Biochemist: The target is a DUF2141 domain-containing protein from Chitinilyticum: MIRLAALGLSLGALLASVSAWACEDLKVRARPGLSVNVDHVRHGDLLTVFLSVQQFGKTPASFAGDAISITDQHGQRYYPLERRGALHGPLAPSAAAQKAELIFDLKGDSLAQTLELR

The starting binder is: DSLRLNYLFLLFRRYSKREVRRVRRRFRREFRKDMSEEEAERILRILYRALEEKIGVRYTDEEIRGKARAFMRLSRSERAEFLVNLLFNPFVDQ

Folding the sequences together gives this model.
């Protein structure tokens, strides 16, 4: 009785499940008045988070210093290497959500768990 | 009209992340239905008055009427997303 194919399928399914779960379950914490939706997460040498953001407040929202971060499964915090689109500068109030990208350099075993926009 | 207002009552209830996703989907479906400018203004007034307490700003009645006029220029799909985003992200995220 040969079980190599069954064993390989089970291990592959488990690894794929962990990766998909971590990528699809990014928690978002945002300041009051700010809507943040994660459209897509691209995994590669760098982590790219594609966002739709909307400021419902009265004035542009600024994100200076350590206001934007990702926390991994170990509690390690990472800050963006780059902010593109609507988060490149202050986010103006708008009737429609605006597109943005955040780029992070995570350690090899890090899995992004929480995205924070204070 | 009163049905949509009943859904807004859920704003004061705490939700788990899974509950939030489920409720957002339900509200999105409800908000895609046709809506008069008068109804939109009433809903937006409730939401922006609640937002004032969270972010420490004030909105005049004229500002809220202006937001309702801009809202009515959106497509039904865009209106639904606007209301869902306003209703949930400013008040429900941790």
């Amino acid at each position: 009785m040969i079980r190599l194919a069954a064993l390989g399928l089970s291990l592959g399914a488990l690894l794929a499940s962990v990766s998909a779960w971590a990528c699809e379950d990014l928690k978002v914490r945002a300041r009051p008045g700010l809507s943040v939706n994660v459209d897509h997460v691209r995994h590669g040498d760098l982590l790219t988070v594609f966002l739709s953001v909307q400021q419902f407040g009265k004035t542009p929202a600024s994100f200076a210093g350590d206001a934007i971060s990702i926390t991994d499964q170990h509690g390690q915090r990472y800050y963006p290497l780059e902010r593109r689109g609507a988060l490149h500068g202050p986010l103006a109030p708008s009737a429609a959500a605006q597109k943005a990208e955040l780029i992070f350099d995570l350690k090899g075993d890090s899995l992004a768990q929480t995205l924070e926009l204070r | 009209d009163s049905l949509r207002l009943n859904y807004l009552f859920l704003l004061f209830r705490r939700y788990s992340k899974r509950e939030v996703r489920r409720v957002r989907r339900r509200f999105r479906r409800e908000f895609r239905k046709d809506m008069s400018e008068e109804e939109a203004e009433r809903i937006l007034r409730i939401l922006y008055r609640a937002l004032e307490e969270k972010i420490g700003v004030r909105y005049t009645d004229e500002e809220i009427r202006g937001k309702a006029r801009a809202f009515m220029r959106l497509s039904r799909s865009e209106r639904a997303e606007f209301l869902v985003n306003l209703l949930f992200n400013p008040f429900v995220d941790q």

Structural biologist: All structures and binding outcomes here are computed predictions, not measurements.

Biochemist: What is the expected binding outcome of mutating the binder from K to Y at position 17 and N to L at position 85?

Structural biologist: Probably diminished binding. In helix 5, N85 hydrogen-bonds to target N37, which leucine's side chain cannot do, while K17 in helix 2 only grazes the target. The variant cannot be placed reliably, so the cause is uncertain.

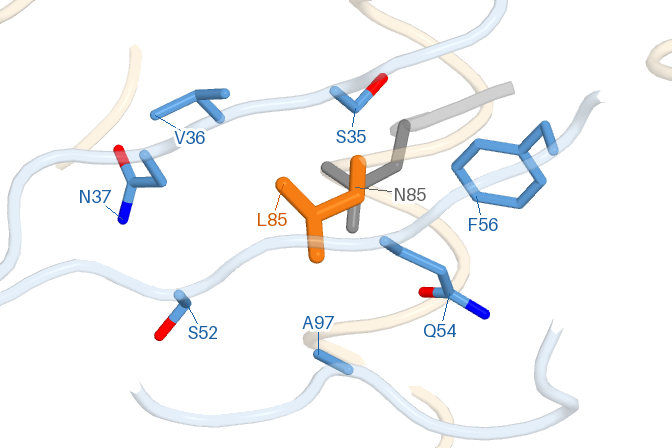
N to L at position 85 (old side chain gray, new orange), with target N37, Q54 and F56 in blue. Only one of the repeated predictions is pictured each time, with dashes for its possible hydrogen bonds; only those that persist from model to model count as bonds in the text.

Biochemist: Is the interaction likely to be reinforced by E to M at position 63 and L to R at position 86?

Structural biologist: No, likely undermined severely. No dependable pose emerges, but methionine cannot keep E63's salt bridge to target K58, and arginine brings charge where L86 meets target F56. Either could be costly.

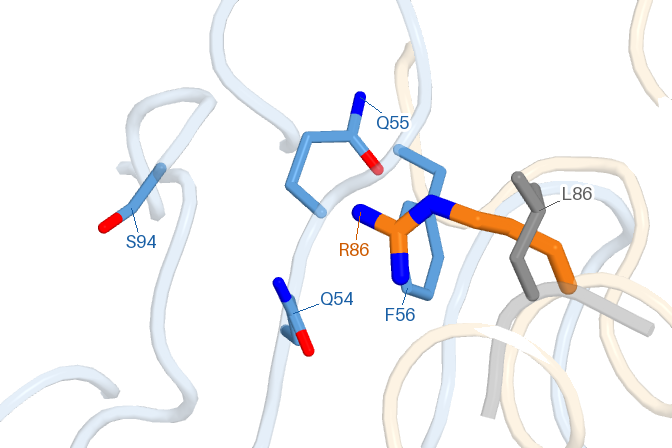
L to R at position 86, overlaid on the earlier pose beside target F56.

Biochemist: Do V to E at position 57 and F to Y at position 82 help or hurt?

Structural biologist: They help predicted binding greatly, giving a new running best. Loop residue 57 still rests against target K58, and residue 82 in helix 5 against target F56 and A95. Glutamate may complement the lysine's charge, while tyrosine keeps the ring and adds a hydroxyl, but their contributions cannot be separated.

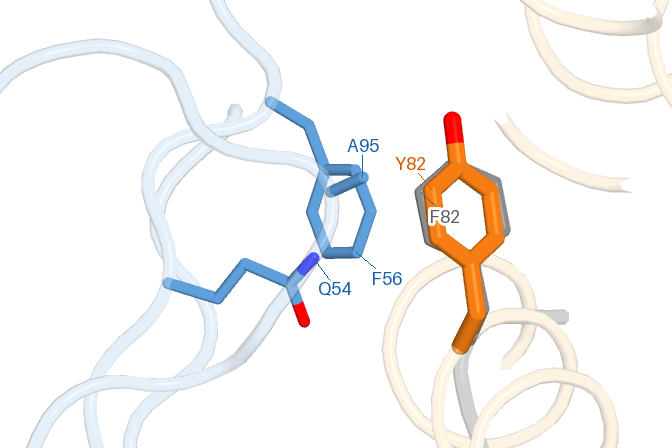
F to Y at position 82, with target Q54, F56 and A95.

Biochemist: What should we expect from Y to M at position 82 and N to I at position 89?

Structural biologist: Probably unchanged binding, so neither is kept. Methionine loses target A95, while isoleucine in helix 5 reaches beyond target S35 to G33 and F56. Loss and gain may cancel.

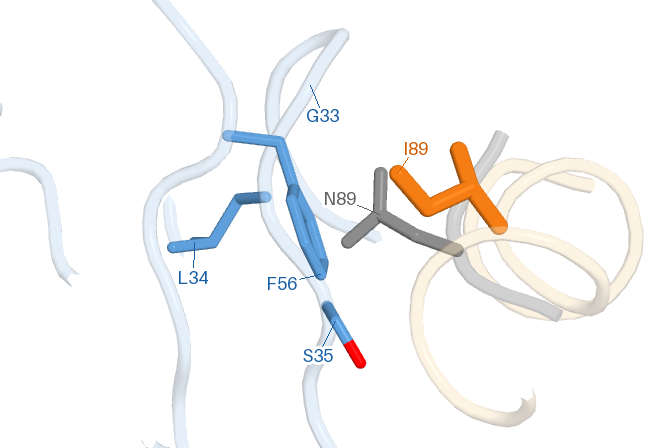
N to I at position 89, with target G33, S35 and F56.

Biochemist: Are K to S at position 54 and E to D at position 63 likely to strengthen the interaction?

Structural biologist: No, it likely stays as is, and so does the running best. Residue 54 still skims target P32, and the shorter acid in helix 4 still pairs with target K58.

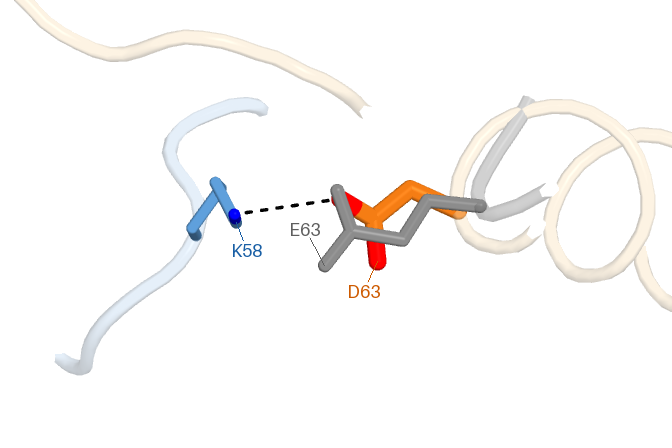
E to D at position 63, beside target K58.

Biochemist: Do I to V at position 55 and N to M at position 89 help or hurt?

Structural biologist: Neither, by prediction, and both are dropped. Valine in helix 3 retains target P32. Methionine spreads from target S35 onto G33, L34 and F56, without evident net benefit.

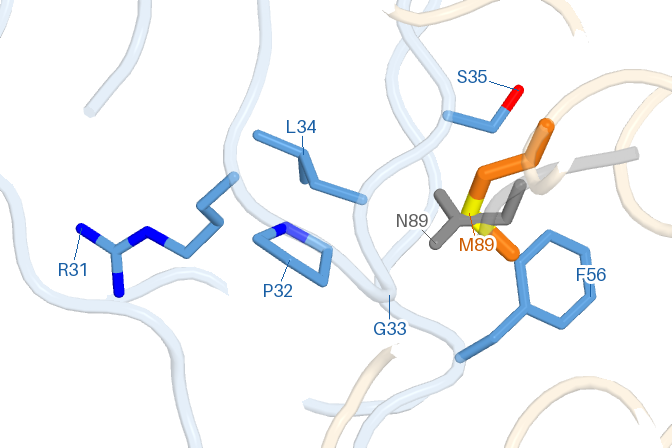
N to M at position 89, with target G33, L34, S35 and F56.

Biochemist: What is the expected outcome of K to R at position 67 and N to L at position 89?

Structural biologist: Probably improved binding, and both join the running best. Unlike lysine, arginine reaches from helix 4 to hydrogen-bond with the backbone of target F56 and G57. Leucine covers target G33, S35 and F56. Similar coverage brings no net gain in earlier rounds, so arginine may matter more, though it is not isolated.

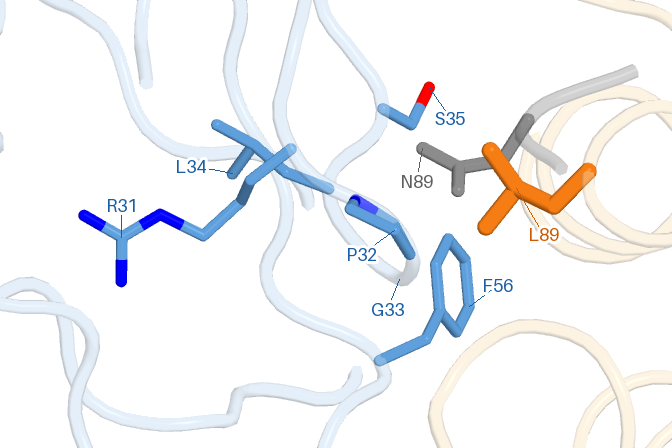
N to L at position 89, with target G33, S35 and F56.

Biochemist: Is binding likely to be reinforced by K to T at position 54, Y to K at position 59 and L to F at position 74?

Structural biologist: No, likely weakened drastically. The binder docks differently: loop residue 59 trades target F56 and K58 for a salt bridge with D45, and loop residue 74 leaves target A95 for H43 and L111. These seem poor substitutes.

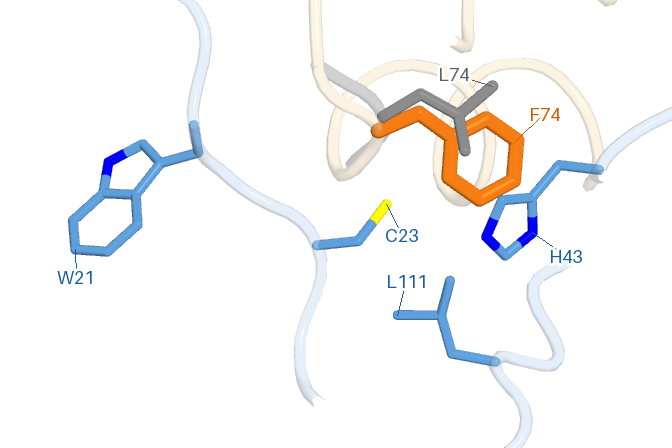
L to F at position 74, in the new pose beside target H43 and L111.

Biochemist: Do L to I at position 74 and Y to F at position 82 help or hurt?

Structural biologist: They hurt predicted binding. Both positions keep their target partners, A95 for each and F56 for residue 82, so those contacts do not explain it. The missing hydroxyl is one suspect.

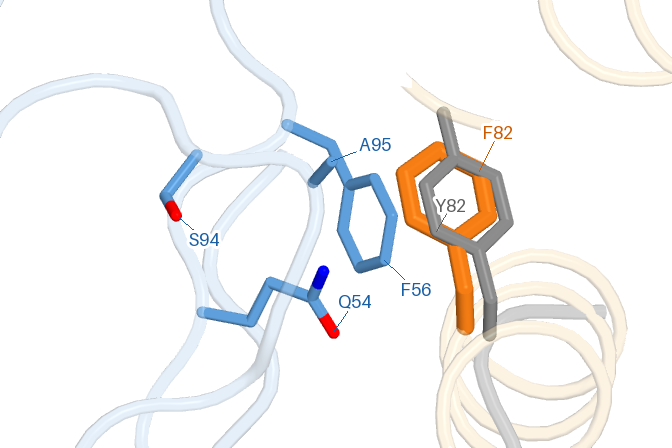
Y to F at position 82, with target Q54, F56 and A95.

Biochemist: What is expected of R to M at position 26 and Y to F at position 59?

Structural biologist: Probably unchanged binding, and the running best stands. Residue 26 in helix 2 makes no lasting contact. Phenylalanine loses the hydrogen bond to target F56's backbone but still lies against K58, suggesting the ring matters more.

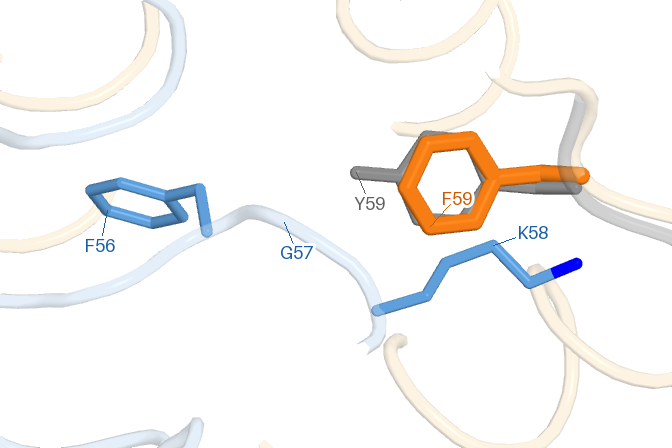
Y to F at position 59, with target F56, G57 and K58.

Biochemist: Are K to S at position 17, Y to F at position 82 and V to A at position 92 likely to reinforce binding?

Structural biologist: No, they likely undermine it. Serine still reaches target D25 and L26 but lacks lysine's bond to the D25 backbone. Residue 92 stays off the interface, and residue 82 again loses its hydroxyl, so the blame is unclear.

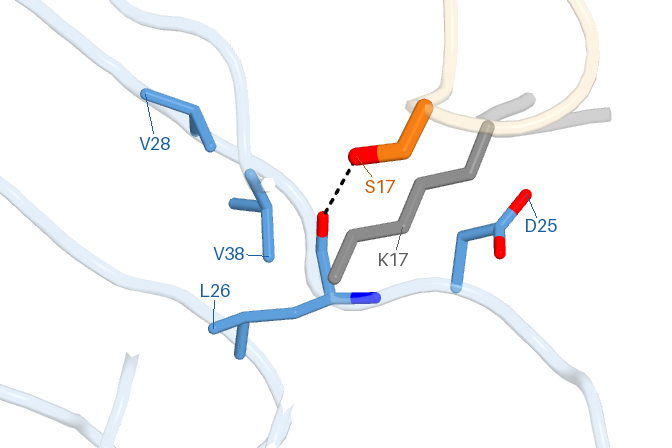
K to S at position 17, with target D25 and L26.

Biochemist: Do A to Y at position 70, Y to F at position 82 and Q to F at position 94 help or hurt?

Structural biologist: They hurt badly in the prediction. Y70 meets target A95, and terminal F94 gains a patch including target R29 and L117. However, the binder moves and its R67 loses the bond to target F56, so added bulk may disturb existing contacts.

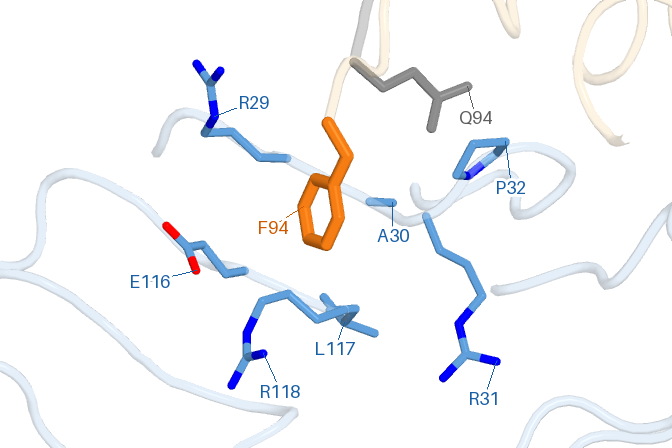
Q to F at position 94, with target R29, R31 and L117.

Biochemist: What outcome is expected from K to R at position 17 and R to L at position 67?

Structural biologist: Probably diminished binding. Residue 17 gives up backbone hydrogen bonds to target D25 and L26, and residue 67 those to target F56 and G57. Either loss could account for it.

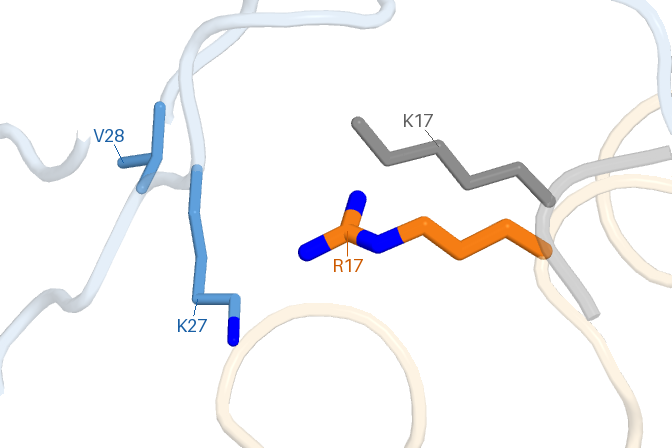
K to R at position 17, with target K27 and V28.

Biochemist: Is the interaction likely to gain from K to Q at position 54 and Y to F at position 59?

Structural biologist: No, it is likely left as is, and neither is retained. Residue 54 still only brushes target P32. Phenylalanine touches target G57 and K58, again suggesting this tyrosine's hydrogen bond is dispensable.

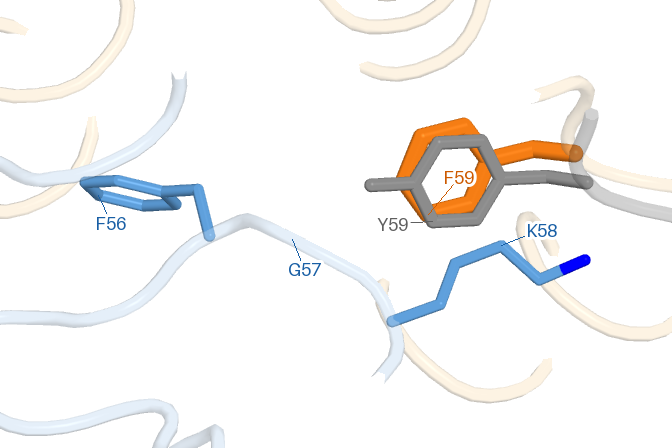
Y to F at position 59, beside target F56, G57 and K58.

Biochemist: Do L to I at position 74 and L to F at position 86 help or hurt?

Structural biologist: Neither, as modelled, so the running best holds. Both stay hydrophobic, against target A95 and F56 respectively. Tolerance of isoleucine here points toward residue 82 as the problem in round nine.

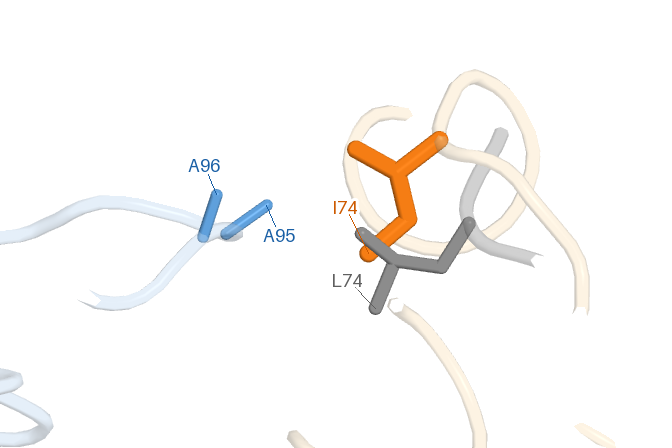
L to I at position 74, with target A95 and A96.

Biochemist: What should we expect from E to A at position 30, E to D at position 57 and R to W at position 58?

Structural biologist: Probably improved binding, and all three enter the running best. Aspartate adds a hydrogen bond to target K58's backbone, tryptophan preserves arginine's backbone bond there, and residue 30 makes no stable contact. The binder resettles, its K54 and I55 bonding backbone to backbone with target G33. The shorter acid may permit this fit, though no mutation is tested alone.

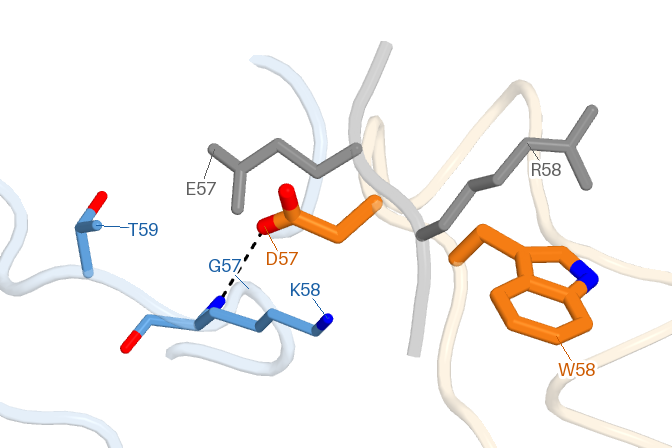
E to D at position 57 and R to W at position 58, with target G57, K58 and T59.

Biochemist: Are D to E at position 57 and L to V at position 74 likely to reinforce the interaction?

Structural biologist: No, they likely undermine it sharply. Glutamate still bonds to target K58 but stops nestling against it, and the backbone bonds to target G33 vanish. Valine keeps target A95 and adds A96. Either change in length might displace the binder.

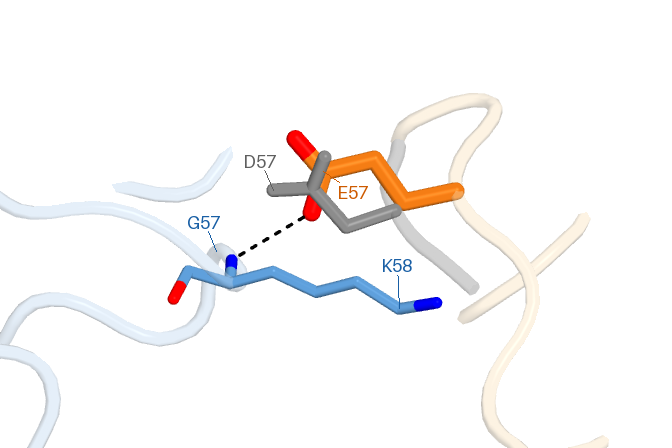
D to E at position 57, with target G57 and K58.

Biochemist: Do K to L at position 54 and N to L at position 85 help or hurt?

Structural biologist: They hurt predicted binding greatly. L54 leans on target P32, and the bonds to target G33 disappear. L85 keeps target F56 but forfeits hydrogen bonds to N37 and Q54. Together with round one, this suggests position 85 needs its polar group.

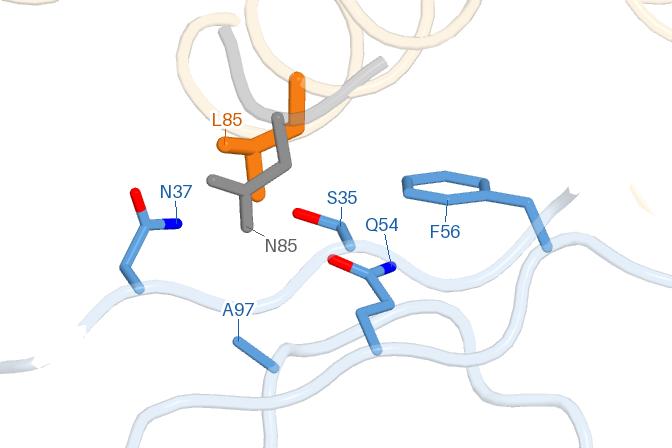
N to L at position 85, with target S35, N37, Q54 and F56.

Biochemist: Which design is best overall?

Structural biologist: The one from round sixteen, which also carries the mutations of rounds three and seven and is predicted to bind far better than the start: DSLRLNYLFLLFRRYSKREVRRVRRRFRRAFRKDMSEEEAERILRILYRALEEKIGDWYTDEEIRGRARAFMRLSRSERAEYLVNLLFLPFVDQ

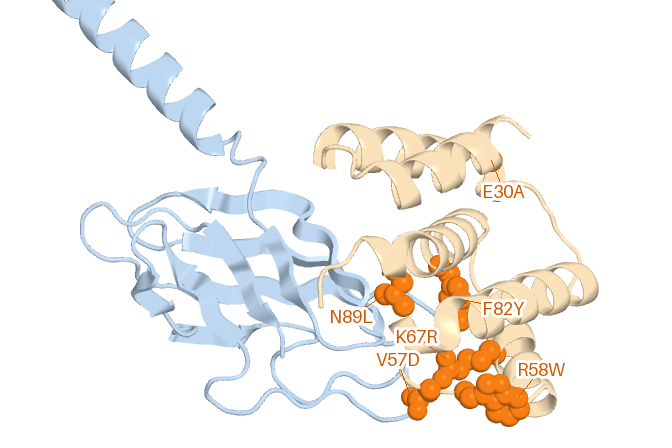
The final complex, with the target pale blue, the binder pale orange and side chains that differ from the start as orange spheres.

Biochemist: What does this target want from a binder?

Structural biologist: The predictions favor surrounding target F56 with hydrophobic or aromatic side chains at binder positions 55, 82 and 86, preferably tyrosine at 82, with leucines at 74 and 89 covering target A95 and S35. Around target K58, they favor aspartate at 57, an aromatic ring at 59 and an acid at 63. Hydrogen bonds complete the fit: binder N85 to target N37 and Q54, binder K17 and R67 to the target's backbone, and the backbone of helix 3 to target G33.

Since the mutations come in groups, these preferences are inferences. The predictions argue against leucine at 67 or 85, positive charge at 59 or 86, and bulk that gains new contacts at the expense of established ones.